Changing an antibody against ribosome-binding factor A

The starting design is an antibody Fv that sits across a helix and neighbouring loops of ribosome-binding factor A from Spirochaetota. All structures and binding changes here come from computer prediction, with nothing measured at the bench.

Target: MSIREERIKKSIEKEVMNLIVNGSIKDPRVPNLLTITKVTLSKDKHYSHIYITLTGTEQAKELAVKGLNNAKGFIQLNLADKLQLRYTPKIEFRLDKFEDKAELVDELLKQISDELHNGAIKSDE

Starting design: VH: QVQLQQSGAELVKPGASVKLSCTPSGFTITESFMQWVKQRPEQGLEWIGRINTAAGTIKYDPKFQGKATITADTSSNTAYLQLSSLTSEDTAVYYCASSFVDKGADRFLHYWGQGTTVTVSS VL: DIEMTQSPSSLGVSVGEKVTMSCKSSQNLLDDFSDLNTLAWYQQKPGQSPKLLIYWASDRASGVPDRFTGTGSGTDFTLTISSVKAEDLAVYYCQQYYSWPLTFGAGTKLELK

Numbering runs sequentially along each chain. Antibody residues are marked VH or VL, and unmarked residues belong to the target.

VH covers the helix, with VH Phe33 against Leu77 and Ala80, and VH Arg50, Asn52 and Thr57 making polar contacts with Asp81. VL meets the loop carrying Arg86 and Tyr87 and reaches across to Arg4. Each mutant is built from, and compared with, the best design so far.

Is binding impaired by VL F33Q with VL Y98F? Prediction: no, it is enhanced. In CDR-L1, VL Gln33 keeps Arg4 and Lys45 but gives up Glu5, Ile8 and Leu85. In CDR-L3, VL Phe98 loses the hydroxyl's hydrogen bond to Arg86 while retaining its packing and backbone bond. These losses do not explain the gain, and neither substitution can be credited alone. Both are carried forward.

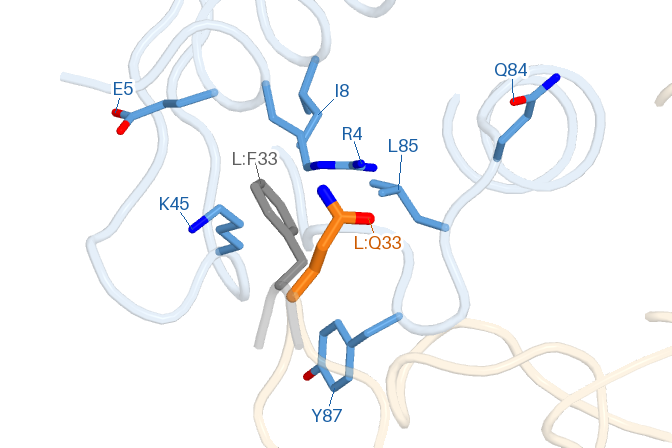
VL F33Q near Arg4, Ile8, Lys45 and Leu85, with the old side chain gray, the new one orange and target residues blue. These views use one predicted model apiece and draw its polar contacts as dashes; the text counts only contacts that most of the models share.

Up, down or flat: where does binding go after VH R107K, VL S34G and VL F98Y? Prediction: far down. Beforehand, VH Arg107 in CDR-H3 and VL Phe98 lie against Arg86, and VL Ser34 in CDR-L1 touches Tyr87. The mutant has no reliably modelled position, so the cause cannot be traced.

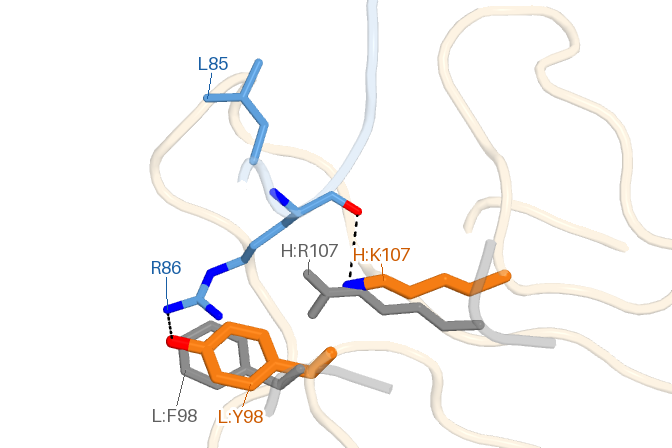
VH R107K and VL F98Y beside Leu85 and Arg86.

What do VH A55P, T57A and G104S do to the interaction? Prediction: they loosen it. In CDR-H2, VH Pro55 loses Asn78, and VH Ala57 lacks the hydroxyl that bonded to Asp81. In CDR-H3, VH Ser104 trades a backbone hydrogen bond with Thr88 for a bond to Tyr87. The new bond may not repay those lost.

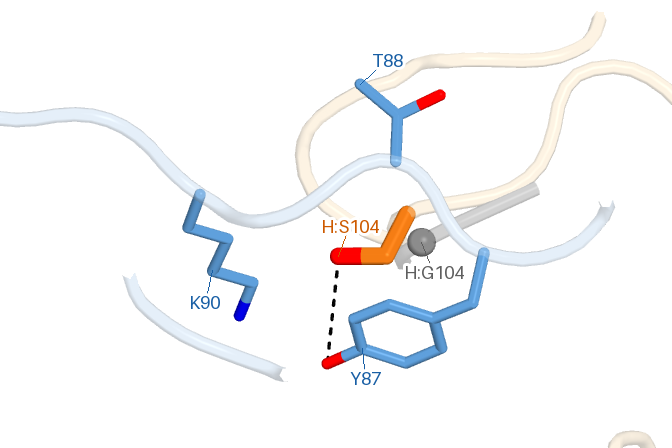
VH G104S with Tyr87, Thr88 and Lys90.

Do VH R50G and VL S34G make the association less stable? Prediction: yes, much less, and no dependable arrangement emerges. Glycine can replace neither the salt bridge from VH Arg50 to Asp81 nor the side chain that VL Ser34 rests on Tyr87. Either loss could matter.

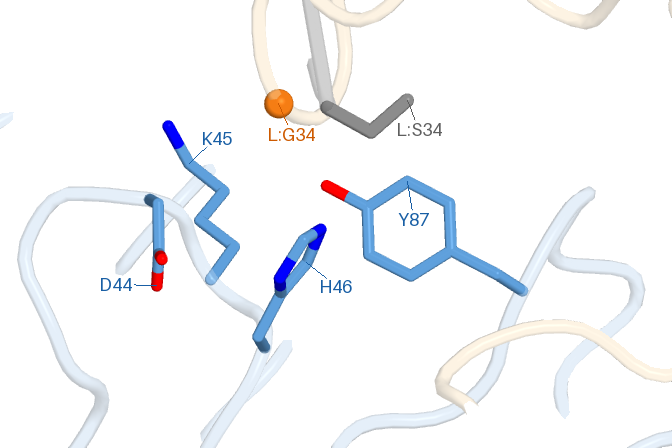
VL S34G near Asp44, Lys45, His46 and Tyr87.

Does VH K103R with VL D31G strengthen or weaken binding? Prediction: it weakens it greatly, leaving the complex too uncertain to read. VH Lys103 in CDR-H3 only grazes Tyr87, whereas VL Asp31 in CDR-L1 forms a salt bridge with Arg86. Removing that negative charge is the likelier cause.

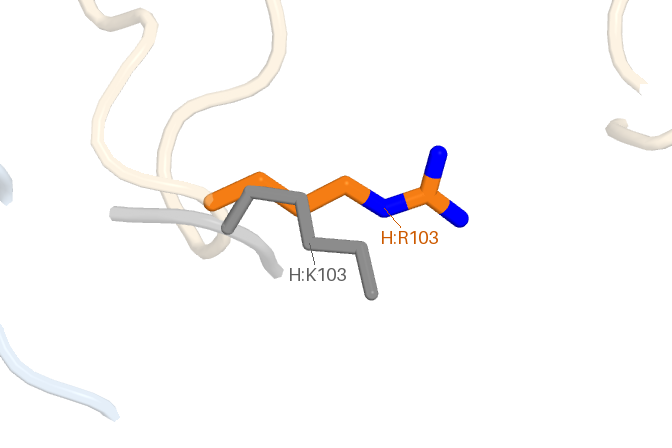
VH K103R, with no target residue close enough to draw.

Does the VH V101L mutant hold the target as well as before? Prediction: yes, and even better. In CDR-H3, valine touches Gln76 and Thr88; leucine keeps both and also reaches Leu77 and Ala80. The longer hydrophobic side chain probably fills this surface more completely. The substitution joins the best design so far.

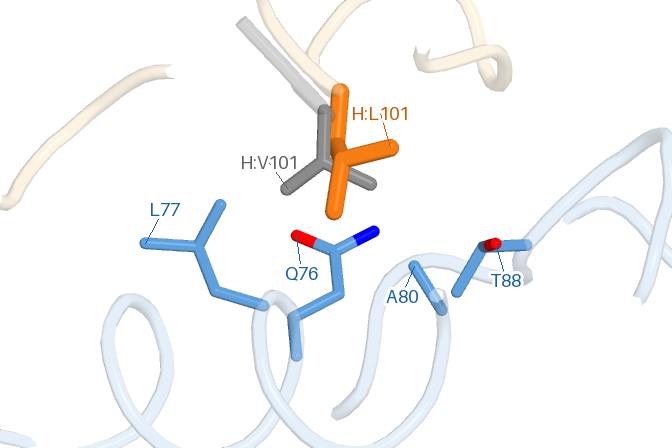
VH V101L against Gln76, Leu77, Ala80 and Thr88.

Is binding impaired by VH L101M with VL S34G? Prediction: yes, severely. VH Met101 touches the same residues as leucine, while VL Gly34 loses serine's faint contacts with Asp44 and Tyr87. Such small changes hardly explain the drop. Glycine may make the loop too flexible, since every mutant carrying VL S34G fares badly, but it is never tested alone.

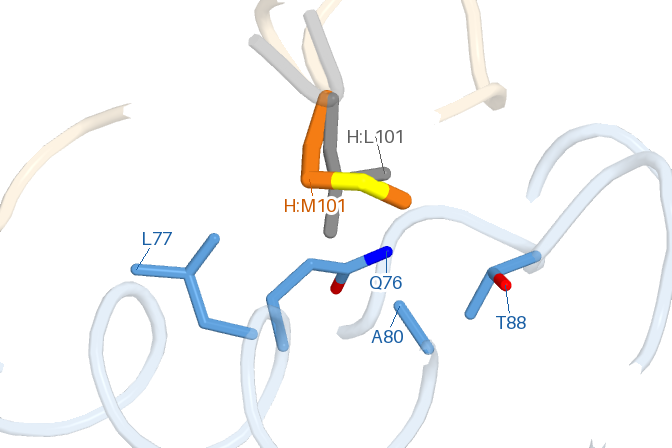
VH L101M among Gln76, Leu77, Ala80 and Thr88.

Does binding go up, go down or stay flat after VH F33Y and L101I? Prediction: down. VH Tyr33 in CDR-H1 stays on Leu77 and adds a hydrogen bond to Asp81, but VH Ile101 misses Ala80, and the backbone bond from VH Gly104 to Thr88 disappears. Isoleucine branches near the backbone, like valine, and may fit less well than leucine.

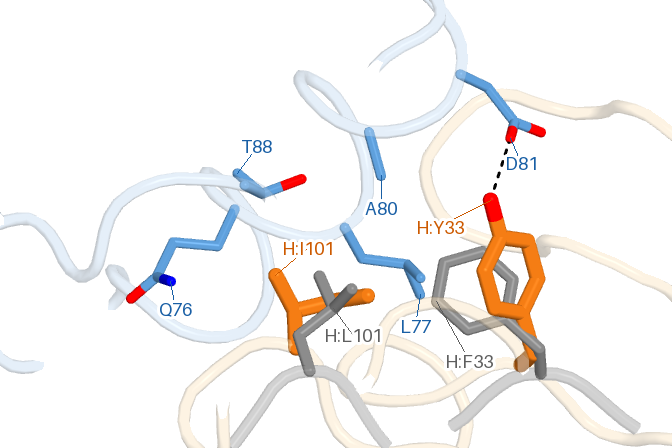
VH L101I and F33Y around Leu77, Ala80, Asp81 and Thr88.

What happens to the interaction with VH R50M, VL D31E and VL Y97R? Prediction: it loosens sharply, with no trustworthy placement on the target. Neutral VH Met50 cannot form a salt bridge with Asp81, VL Glu31 lengthens the acid paired with Arg86, and VL Arg97 puts positive charge where tyrosine brushed that same arginine. Any of these could contribute.

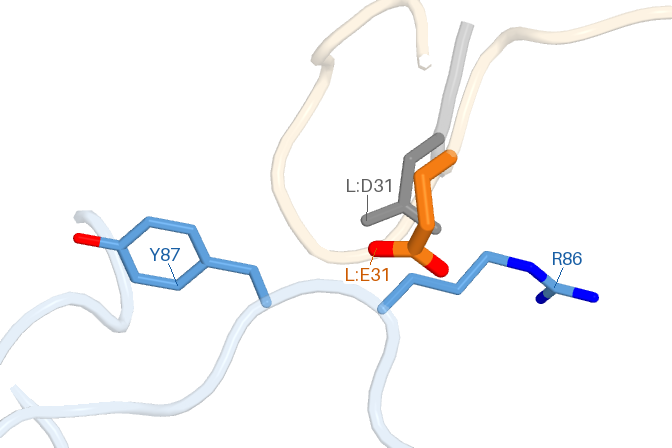
VL D31E beside Arg86 and Tyr87.

Does VH D106Y destabilize the association? Prediction: yes. In CDR-H3, VH Asp106 has no lasting target contact. Tyrosine settles on Leu77 and Ala80, but VH Leu101 loses exactly those partners. The ring seems to compete for a surface that is already well occupied.

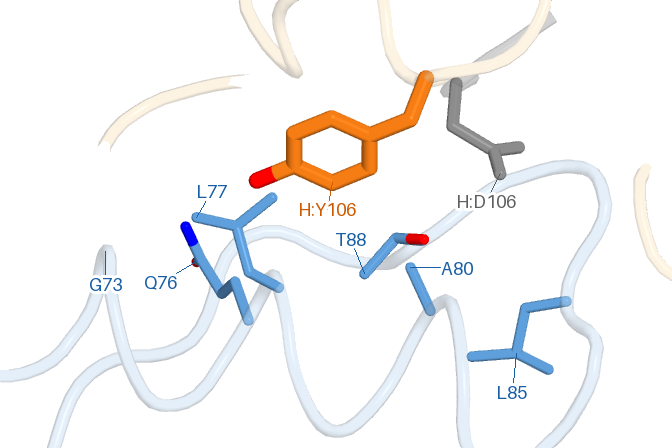
VH D106Y near Gln76, Leu77 and Ala80.

Is binding stronger or weaker with VL F98E and W100N? Prediction: much weaker. VL Glu98 gains a salt bridge to Arg86 but surrenders phenylalanine's packing and backbone bond, suggesting that charge cannot replace the ring. VL position 100, also in CDR-L3, has no steady target contact either way, though losing its bulky tryptophan could reshape the loop.

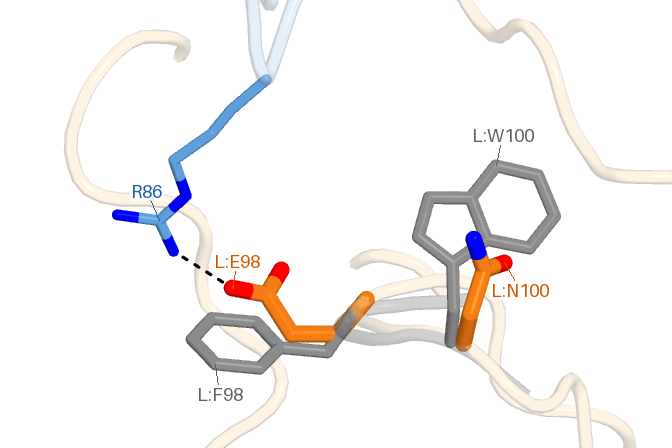
VL F98E and W100N with Arg86, the old binder overlaid on the new pose.

Does the VH S32R mutant hold on as well as before? Prediction: no, less well. Serine and arginine alike only skim Leu77 from CDR-H1. Meanwhile VH Leu101 loses Ala80 and Thr88, so the larger side chain may disturb nearby packing while adding little of its own.

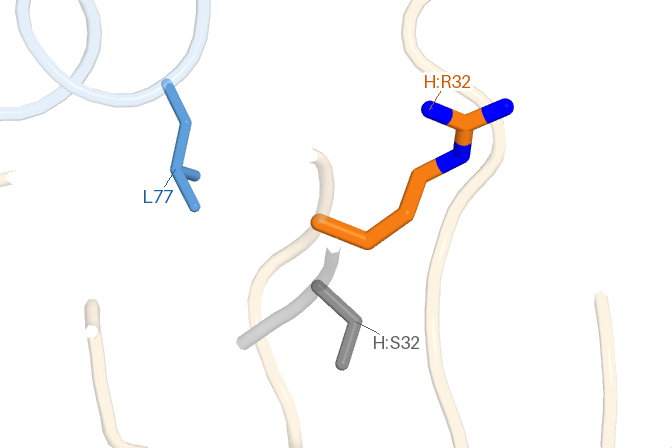
VH S32R next to Leu77.

Do VH A54W and VL W100Y impair binding? Prediction: yes, heavily. In CDR-H2, VH Ala54 fits against Phe74 and Leu77, whereas tryptophan keeps only Phe74, and neighbouring VH Ala55 loses Asn78. The large ring may crowd the helix. VL Tyr100, like the tryptophan it replaces, makes no steady contact, but an indirect effect remains possible.

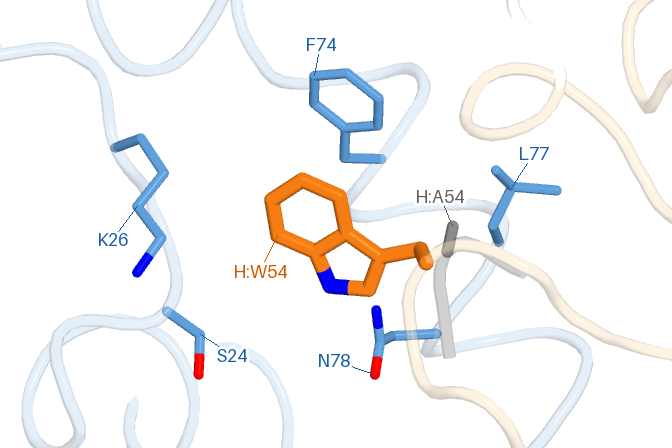
VH A54W near Phe74, Leu77 and Asn78.

Up, down or flat after VH I29V, VH A105S and VL Q33F? Prediction: up. VH Ser105 in CDR-H3 hydrogen-bonds to the backbone of Arg86, a residue alanine barely reached. The restored VL Phe33 extends beyond glutamine's contact with Arg4 to Glu5, Ile8, Leu41, Lys45 and Leu85. VH position 29 stays off the interface. The bond and the broader packing are both plausible contributors, and all three substitutions are kept.

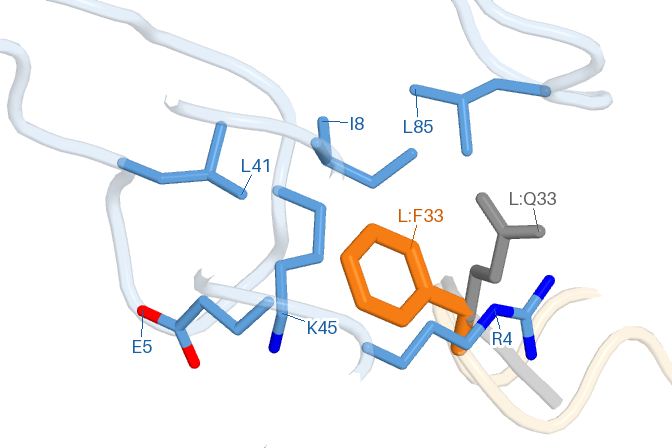
VL Q33F among Arg4, Glu5, Ile8, Leu41, Lys45 and Leu85.

What does VL S34N do to the interaction? Prediction: nothing notable; it holds. Asparagine rests on Lys45, replacing serine's glancing contacts with Asp44, Lys45 and Tyr87. The exchange appears neutral and is not adopted.

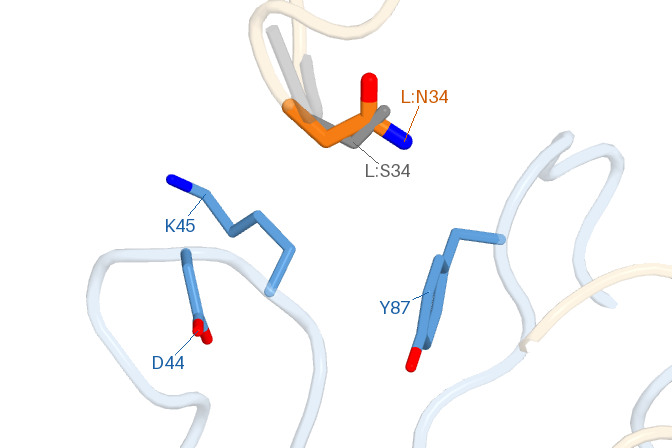
VL S34N beside Asp44, Lys45 and Tyr87.

The best design overall carries VH I29V, V101L and A105S with VL Y98F. It has a confidently modelled interface and is predicted to bind far better than the start.

Final design: VH: QVQLQQSGAELVKPGASVKLSCTPSGFTVTESFMQWVKQRPEQGLEWIGRINTAAGTIKYDPKFQGKATITADTSSNTAYLQLSSLTSEDTAVYYCASSFLDKGSDRFLHYWGQGTTVTVSS VL: DIEMTQSPSSLGVSVGEKVTMSCKSSQNLLDDFSDLNTLAWYQQKPGQSPKLLIYWASDRASGVPDRFTGTGSGTDFTLTISSVKAEDLAVYYCQQYFSWPLTFGAGTKLELK

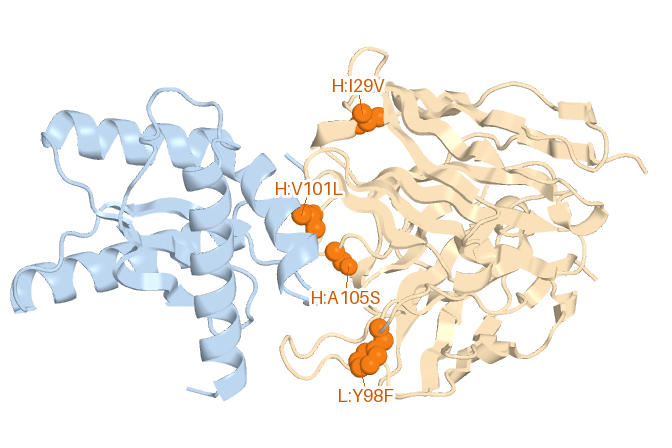
The final complex, with the target pale blue, the binder pale orange and side chains that differ from the start as orange spheres.

What, then, does this target want? Along its helix, the predictions favor leucine at VH 101 over Leu77 and Ala80, a small residue at VH 54, and VH Arg50, Asn52 and Thr57 around Asp81. At Arg86 they favor an acid at VL 31, a phenylalanine ring at VL 98 and a hydroxyl at VH 105 to meet the backbone. VH Gly104 supplies a backbone bond to Thr88, and VL Phe33 covers the patch around Ile8 and Leu85. Only leucine at VH 101 improves the prediction in a single substitution, so the other preferences are less certain.

The predictions argue against bulky side chains at VH 32 and 106. More tentatively, they disfavor removing the charged partners of Asp81 and Arg86, enlarging VH 54, or placing glycine at VL 34. A new contact appears most useful when the existing ones survive it.